# Side-chain swaps in an antibody against a Filibacter Arf-GAP protein

The surface this antibody Fv covered was a patch of short helices and loops, mixing small residues and cysteines with aromatic rings and acidic groups. It belonged to an Arf-GAP domain-containing protein from Filibacter tadaridae, possibly just one domain of it. All structures and outcomes here came from a prediction model, and real binding may differ.

Target: MVPISIEAFVNKHCKNNPGENPNQLRKNLKQVVKDKKNGETCHNCGQEIWAIGSAVAYQGCFSCLTGEADSSGDYEISEVCWS

Starting antibody: VH: EVQLQQSGPELVKPGASVKMSCKASGYTFAFYIMHWVKQKPGQGLEWIGYINLLFDRTKYNEKFKGKATLTSDKSSSTAYMELSSLTSEDSAVYYCARNHSMDYWGQGTLVTVSA VL: DIVMTQSPATLSVTPGDRVSLSCRASQSVGNHLHWYRQKSHESPRLLIKYASKSASGIPSRFSGSGSGSDFTLSINSVEPEDVGVYYCQNSYNSPYTFGSGTKLEIK

Structure prediction before any mutation:
């Protein structure tokens, strides 16, 4: 995964989704980052959560949220983007 | 209550196209991927592809590239599949199913291709 | 493509029997393996997700085991309502292939 800051992602997402509330998204991202650091897991499968997708949708892993196995070209919040 | 309501049966001629729908209710449509699955009469299940509604991505089984086209309308919570250049091999029931683990399924759309 | 091989093709049992249905993947799928039951004239229904996790509302007599390439669905006491075709499915790599199915019948 490619690291991105919370602010960079909020700006990127809201530019592409004008109806979205950036303050609410920022709050969701901060909460999900805390949850991921605390070891919370995907509601579907129990795998590691994907913070970006979880903040936009539901608490899930990359595979459950996207249907894809390969995450190498996708963003994760840098604080919880481990190599 | 999660429900996936599919459009009604189609009787079509070879060479034509058909577009079927899958209307979702009881959950936030854009949060879950939508799969499409083919089942010929008396036969097994064949995965066609999915649409990822969060990021507007589609993935197809290579066998169905050029045959199936997956789209959606988030404002009406409806997923669509179009089948082109129909032949008798396309006569089947087509299901939509949500989520990576396909936890809810539509009732199916019967397509009959007949001269 | 990952080939999902199910055995046996047909399984005839008496109510109360303990049965095991086999699913083998042609390459590892980790735990990305799901089981469905399709009753006659119905849509498939998810039974077991991610190899071993019960789907919502599924009776406890159904259980899944295995990982990698070798998986088993177990029914510890078959009931008449369990008649149908059971499919395993790979969700690890595209295409997300189904097995050919095991038909469960009552003798």
């Amino acid at each position: 995964m490619v690291p991105i800051s919370i602010e960079a992602f909020v700006n990127k997402h809201c530019k592409n989704n004008p109806g979205e509330n950036p303050n609410q998204l920022r709050k969701n991202l901060k909460q999900v980052v805390k949850d991921k650091k605390n070891g919370e897991t995907c509601h579907n499968c129990g795998q590691e959560i994907w913070a970006i997708g979880s903040a936009v949708a539901y608490q899930g892993c990359f595979s459950c949220l996207t249907g894809e196995a390969d995450s190498s070209g996708d963003y994760e919040i840098s604080e919880v983007c481990w190599s | 209550e999660v429900q996936l309501q599919q459009s009604g049966p189609e009787l079509v001629k070879p060479g034509a196209s058909v577009k079927m729908s899958c209307k979702a209710s009881g959950y936030t449509f854009a949060f879950y991927i939508m799969h499409w699955v083919k089942q010929k009469p008396g036969q097994g299940l064949e995965w066609i592809g999915y649409i990822n509604l969060l990021f507007d991505r589609t993935k197809y089984n290579e066998k169905f590239k050029g045959k199936a086209t997956l789209t959606s309308d988030k404002s009406s919570s409806t997923a669509y599949m179009e089948l082109s250049s129909l032949t008798s091999e396309d006569s089947a029931v087509y299901y939509c199913a949500r989520n990576h683990s396909m936890d809810y399924w539509g009732q199916g759309t019967l397509v009959t291709v007949s001269a | 493509d990952i080939v999902m091989t199910q055995s046996p093709a047909t399984l005839s049992v008496t109510p109360g029997d303990r049965v095991s249905l086999s699913c083998r993947a042609s390459q590892s799928v980790g735990n990305h393996l799901h089981w469905y039951r399709q009753k006659s004239h119905e849509s498939p229904r998810l039974l077991i997700k991610y190899a071993s996790k019960s789907a919502s509302g599924i009776p406890s007599r159904f259980s899944g085991s295995g990982s990698g390439s070798d998986f088993t669905l177990s029914i510890n006491s078959v009931e008449p309502e369990d008649v149908g075709v059971y499919y395993c499915q790979n969700s690890y790599n595209s295409p997300y292939t189904f097995g050919s199915g095991t038909k469960l019948e009552i003798k």

Numbering is sequential along each chain. Antibody residues are labelled heavy-chain or light-chain, and unlabelled ones belong to the target. Each mutant was built on and compared with the current lead, initially the starting antibody.

## Heavy-chain tyrosine 50 to isoleucine and phenylalanine 55 to proline

By the model, this CDR-H2 mutant was less likely to bind. Heavy-chain Tyr50 had hydrogen-bonded to Glu68 and the Gly67 backbone, whereas isoleucine could only lean on Gly67. Heavy-chain Phe55 had covered Trp50 and Thr66, but proline merely grazed Thr66. Losing either ring could have mattered.

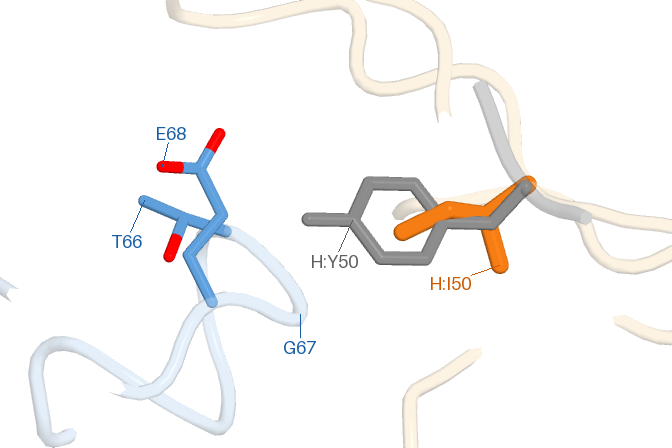
Heavy-chain tyrosine 50 (gray) to isoleucine (orange), with target Thr66, Gly67 and Glu68 in blue. Here and below, any dashes link polar atoms that lie close in one sampled model; the discussion ignores those that don't recur across predictions.

## Heavy-chain arginine 57 to glycine; light-chain tyrosine 50 to glycine and lysine 53 to arginine

The predicted chance of binding fell. Heavy-chain Gly57 gave up a salt bridge to Asp74. In CDR-L2, light-chain Gly50 hardly reached Cys45, where tyrosine had covered Asn44, Cys45 and Cys64. Light-chain Arg53 lay against Cys45 and Gly46 without lysine's backbone hydrogen bond. New contacts elsewhere apparently did not compensate.

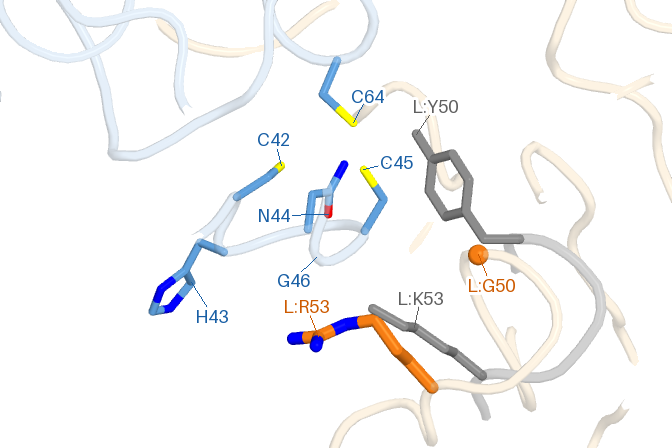
Light-chain tyrosine 50 to glycine and lysine 53 to arginine, near Asn44, Cys45, Gly46 and Cys64.

## Heavy-chain asparagine 52 to glutamine and histidine 100 to asparagine

The model rated this mutant more likely to bind, making it the current lead. Heavy-chain Gln52 still touched Thr66 but lost the backbone hydrogen bond. In CDR-H3, heavy-chain Asn100 kept Ser63 and Gly67 while releasing Cys64. These losses do not explain the gain, which perhaps arose elsewhere: light-chain Lys49 now hydrogen-bonded to Asn44, and light-chain His32 reached Ala69.

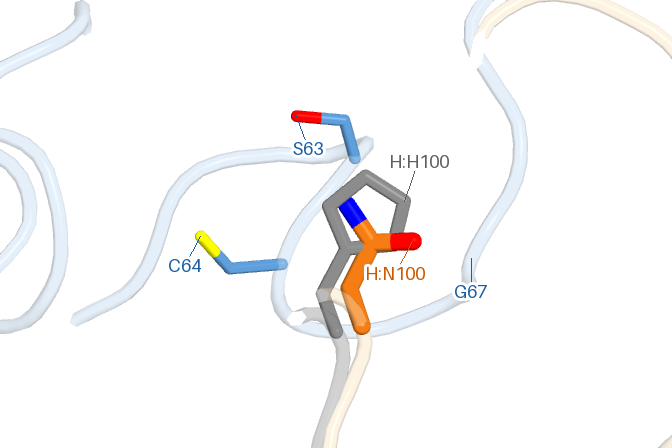
Heavy-chain histidine 100 to asparagine, beside Ser63, Cys64 and Gly67.

## Heavy-chain asparagine 99 to phenylalanine; light-chain tyrosine 96 to asparagine

Binding became less likely in the model. Heavy-chain Phe99 pressed against Asn44 and Tyr58, which asparagine had only brushed, but neighbouring heavy-chain Asn100 lost its packing. In CDR-L3, light-chain Asn96 seemed too short to keep tyrosine's hydrogen bonds to Glu68 and the Gly67 backbone.

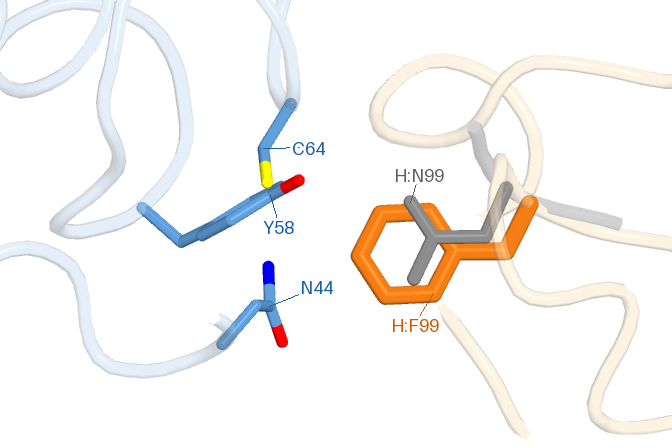
Heavy-chain asparagine 99 to phenylalanine, among Asn44, Tyr58 and Cys64.

## Heavy-chain phenylalanine 31 to histidine; light-chain serine 54 to leucine

This pair was predicted to be less likely to bind. In CDR-H1, heavy-chain His31 kept Ala57 but lost phenylalanine's contact with Tyr58. Light-chain position 54 made no lasting contact before or after, though an indirect effect remained possible.

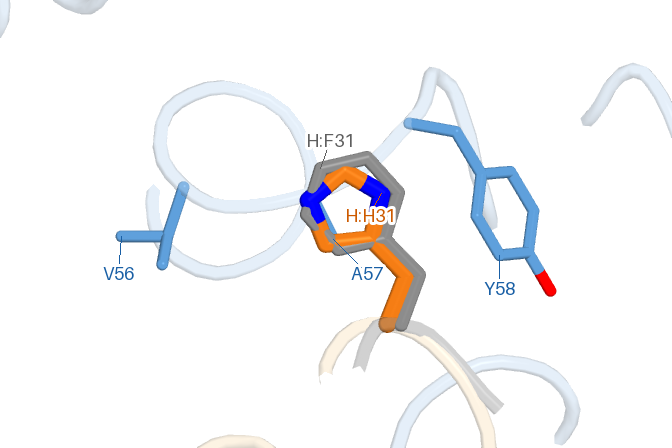
Heavy-chain phenylalanine 31 to histidine, against Val56, Ala57 and Tyr58.

## Heavy-chain tyrosine 32 to alanine and serine 101 to alanine

The modelled likelihood of binding dropped sharply. Heavy-chain Tyr32, in CDR-H1, had rested on Tyr58, beyond the reach of a methyl group. Heavy-chain Ser101 had only skimmed Asn44, so the missing aromatic contact was the likelier cause.

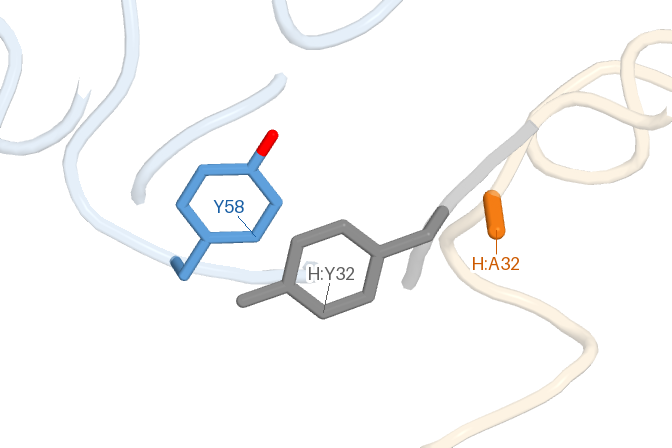
Heavy-chain tyrosine 32 to alanine, opposite Tyr58.

## Heavy-chain lysine 59 to phenylalanine; light-chain asparagine 31 to serine and tyrosine 50 to asparagine

The model judged this mutant far less likely to bind. Heavy-chain Phe59, in CDR-H2, still touched Glu68 but had no charge for lysine's salt bridge, and two other hydrogen bonds to that glutamate vanished. Light-chain Asn50 traded packing on Cys45 and Cys64 for a hydrogen bond to Gln47. Light-chain Ser31 lost only a faint contact with Gln47.

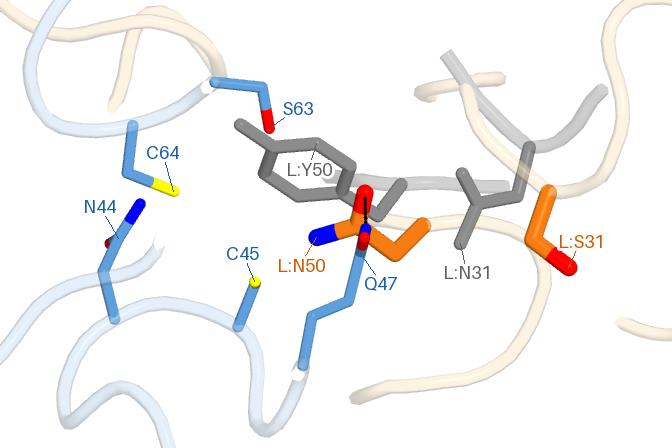
Light-chain tyrosine 50 to asparagine and asparagine 31 to serine, near Cys45, Gln47 and Cys64.

## Heavy-chain leucine 54 to phenylalanine and serine 101 to proline

These swaps made binding more likely, by the model, and were carried forward. Heavy-chain Phe54, in CDR-H2, met the same Val56, Ala57 and Leu65 as leucine, perhaps covering that hydrophobic patch more fully. Heavy-chain Pro101, like serine, scarcely touched Asn44 but may have stiffened CDR-H3. Hydrogen bonds also appeared from heavy-chain Gln52 to the Thr66 backbone and from heavy-chain Asn99 to Tyr58.

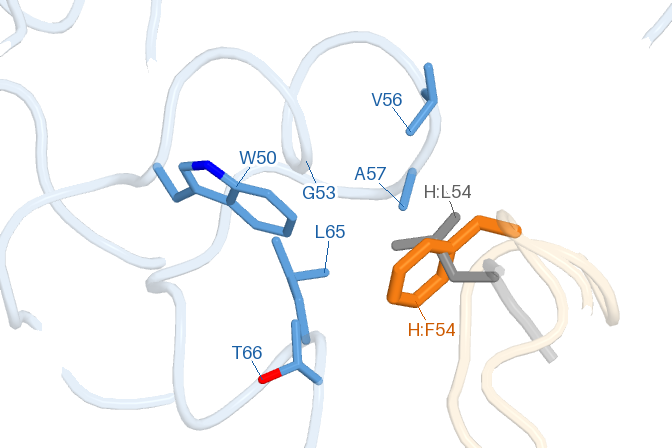
Heavy-chain leucine 54 to phenylalanine, over Val56, Ala57 and Leu65.

## Heavy-chain phenylalanine 31 to valine, isoleucine 33 to alanine and phenylalanine 54 to tyrosine

This mutant came out much less likely to bind, and the model could not place it reliably. Heavy-chain Phe31 had covered Val56 through Tyr58, heavy-chain Ile33 had skirted Cys64 through Gly67, and heavy-chain Phe54 had occupied the hydrophobic patch. Shrinking two side chains or adding a hydroxyl there might have been responsible.

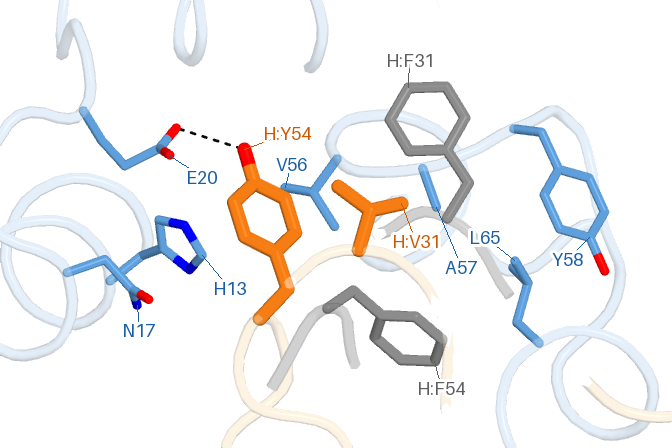
Heavy-chain phenylalanine 31 to valine and phenylalanine 54 to tyrosine, around Val56, Ala57, Tyr58 and Leu65.

## Heavy-chain lysine 59 to tryptophan; light-chain lysine 49 to histidine

Predicted binding became far less likely. Heavy-chain Trp59 lay against Glu68 without a salt bridge, as phenylalanine had. In the framework, light-chain His49 lost lysine's hydrogen bonds to the side chain and backbone of Asn44. Both sites probably suited a long, flexible amine better than a ring.

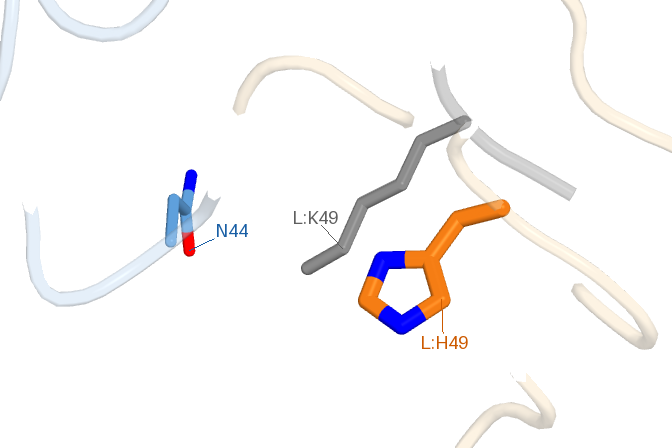
Light-chain lysine 49 to histidine, facing Asn44.

## Heavy-chain phenylalanine 31 to isoleucine, phenylalanine 55 to isoleucine and asparagine 99 to tyrosine

The model found this mutant much less likely to bind and settled on no dependable placement. The swaps removed the heavy-chain Phe31 ring from Val56 through Tyr58, the heavy-chain Phe55 ring from His13, Trp50 and Val56, and the heavy-chain Asn99 amide from Tyr58. Their separate costs were unknown.

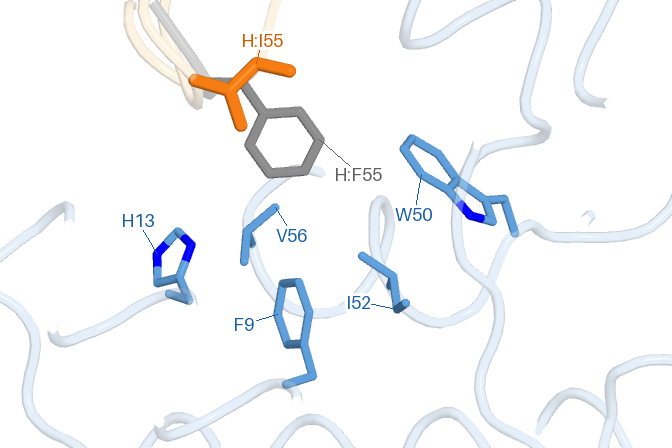
Heavy-chain phenylalanine 55 to isoleucine, overlaid on the earlier design's pose near His13, Trp50 and Val56.

## Heavy-chain phenylalanine 31 to isoleucine; light-chain tyrosine 92 to threonine

Binding was less likely here, according to the model. Heavy-chain Ile31 kept Ala57 and Tyr58 but missed Val56, and light-chain Thr92, in CDR-L3, retained little of tyrosine's contact with Ala69. Light-chain Tyr50 and Tyr96 also lost hydrogen bonds, suggesting a wider shift.

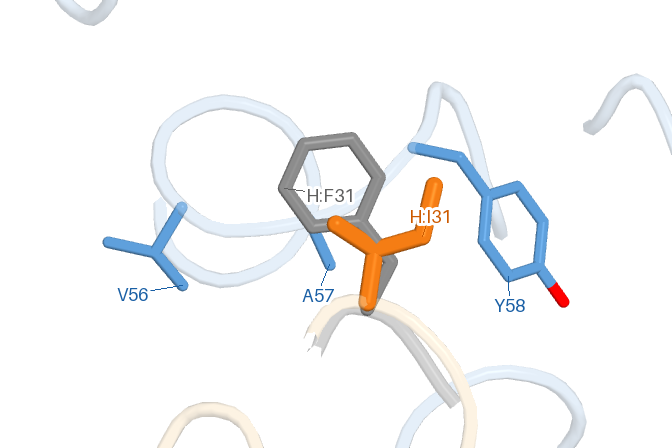
Heavy-chain phenylalanine 31 to isoleucine, alongside Val56, Ala57 and Tyr58.

## Heavy-chain tyrosine 50 to phenylalanine; light-chain tyrosine 96 to histidine

The predicted chance of binding was about unchanged, so the current lead stayed. Both residues lost their hydrogen bonds to Glu68, but both new rings packed against Gly67, and light-chain His96 kept the bond to its backbone. Glycine leaves its backbone exposed to flat rings, which may have offset the losses.

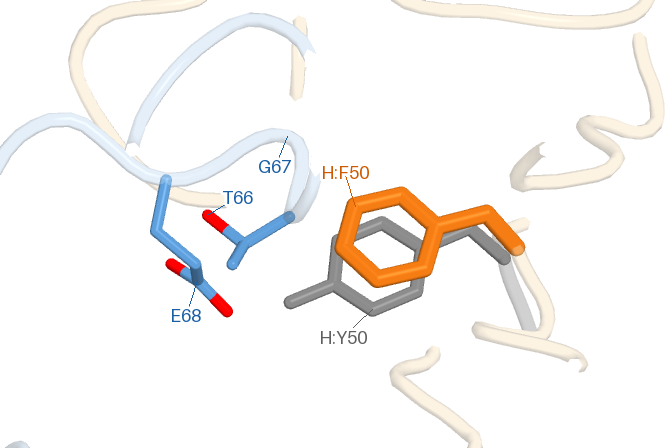
Heavy-chain tyrosine 50 to phenylalanine, next to Thr66, Gly67 and Glu68.

## Heavy-chain phenylalanine 31 to isoleucine and glutamine 52 to isoleucine; light-chain tyrosine 50 to glutamine

By the model, binding was far less likely. Heavy-chain Ile31 held only Tyr58, and heavy-chain Ile52 touched Thr66 but could not hydrogen-bond through its side chain. Light-chain Gln50 lost all of tyrosine's contacts with Cys45, Ser63 and Cys64, plausibly the greatest cost.

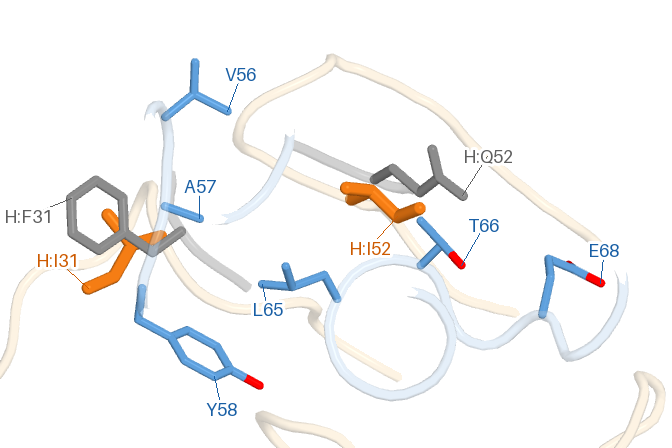
Heavy-chain phenylalanine 31 and glutamine 52, each to isoleucine, near Ala57, Tyr58 and Thr66.

## Heavy-chain phenylalanine 31 to histidine; light-chain histidine 32 to tyrosine and asparagine 93 to serine

This mutant was more likely to bind, by the model, and became the current lead. In CDR-L1, the larger light-chain Tyr32 reached Ser63 as well as Ala69, while heavy-chain Asn100 and light-chain Tyr50 gained hydrogen bonds to Ser63. Light-chain position 93 stayed out of contact. Heavy-chain His31 again held only Ala57. Since that swap had featured in a losing mutant, the Ser63 network seemed the likelier source of the gain.

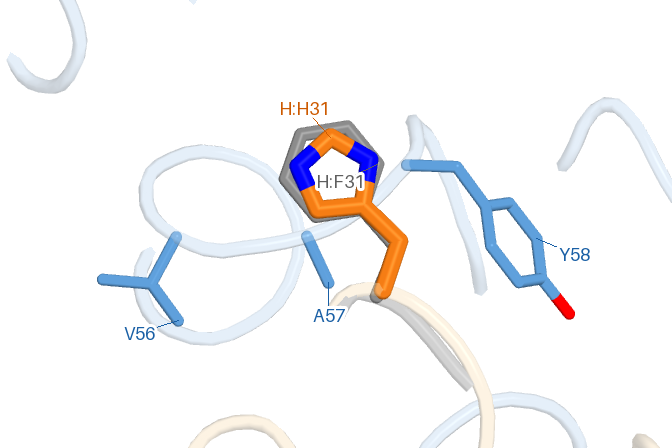
Heavy-chain phenylalanine 31 to histidine, beside Val56, Ala57 and Tyr58.

## Heavy-chain asparagine 100 to serine; light-chain tyrosine 50 to threonine and tyrosine 92 to isoleucine

The model's chance of binding fell steeply. Heavy-chain Ser100 kept Asn44 and Cys64 but lost Gly67 and the hydrogen bonds to Ser63. Light-chain Thr50 lost every steady contact, while light-chain Ile92 grazed Ala69 as tyrosine had. Both shorter hydroxyl side chains apparently failed to reach Ser63.

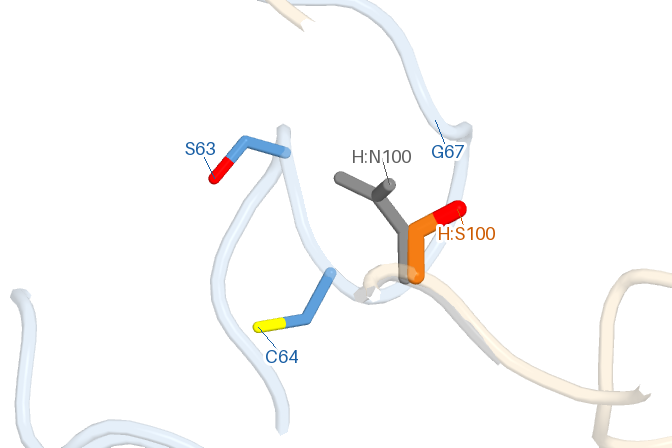
Heavy-chain asparagine 100 to serine, near Ser63, Cys64 and Gly67.

## The resulting design and the target's preferences

The best design carried heavy-chain His31, Gln52, Phe54, Asn100 and Pro101 with light-chain Tyr32 and Ser93. The model placed it confidently and rated it far more likely to bind than the starting antibody.

Final antibody: VH: EVQLQQSGPELVKPGASVKMSCKASGYTFAHYIMHWVKQKPGQGLEWIGYIQLFFDRTKYNEKFKGKATLTSDKSSSTAYMELSSLTSEDSAVYYCARNNPMDYWGQGTLVTVSA VL: DIVMTQSPATLSVTPGDRVSLSCRASQSVGNYLHWYRQKSHESPRLLIKYASKSASGIPSRFSGSGSGSDFTLSINSVEPEDVGVYYCQNSYSSPYTFGSGTKLEIK

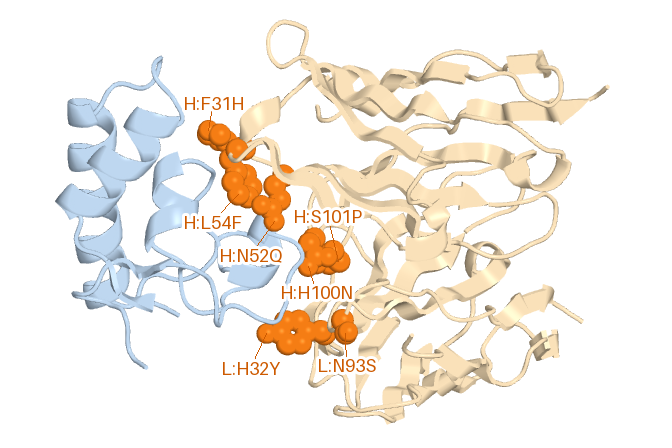
The whole final complex, with the target pale blue, the antibody pale orange and changed side chains as orange spheres.

Because swaps always came in groups, individual preferences remained inferences. The predictions favored aromatic cover: heavy-chain Phe54 and Phe55 over the patch around Trp50, Val56 and Leu65, heavy-chain Tyr32 on Tyr58, and light-chain Tyr32 across Ser63 and Ala69. Light-chain Tyr50 looked especially important at Cys45, Ser63 and Cys64, since every mutant that shrank it fared worse.

Polar sites favored partners with suitable reach: lysines at heavy-chain 59 for Glu68 and light-chain 49 for Asn44, and amides at heavy-chain 52, 99 and 100 for Thr66, Tyr58 and Ser63. Heavy-chain 50 and light-chain 96 tolerated other rings. The predictions argued against trading interface rings for small or branched side chains, and against putting rings in place of those lysines or heavy-chain Asn99.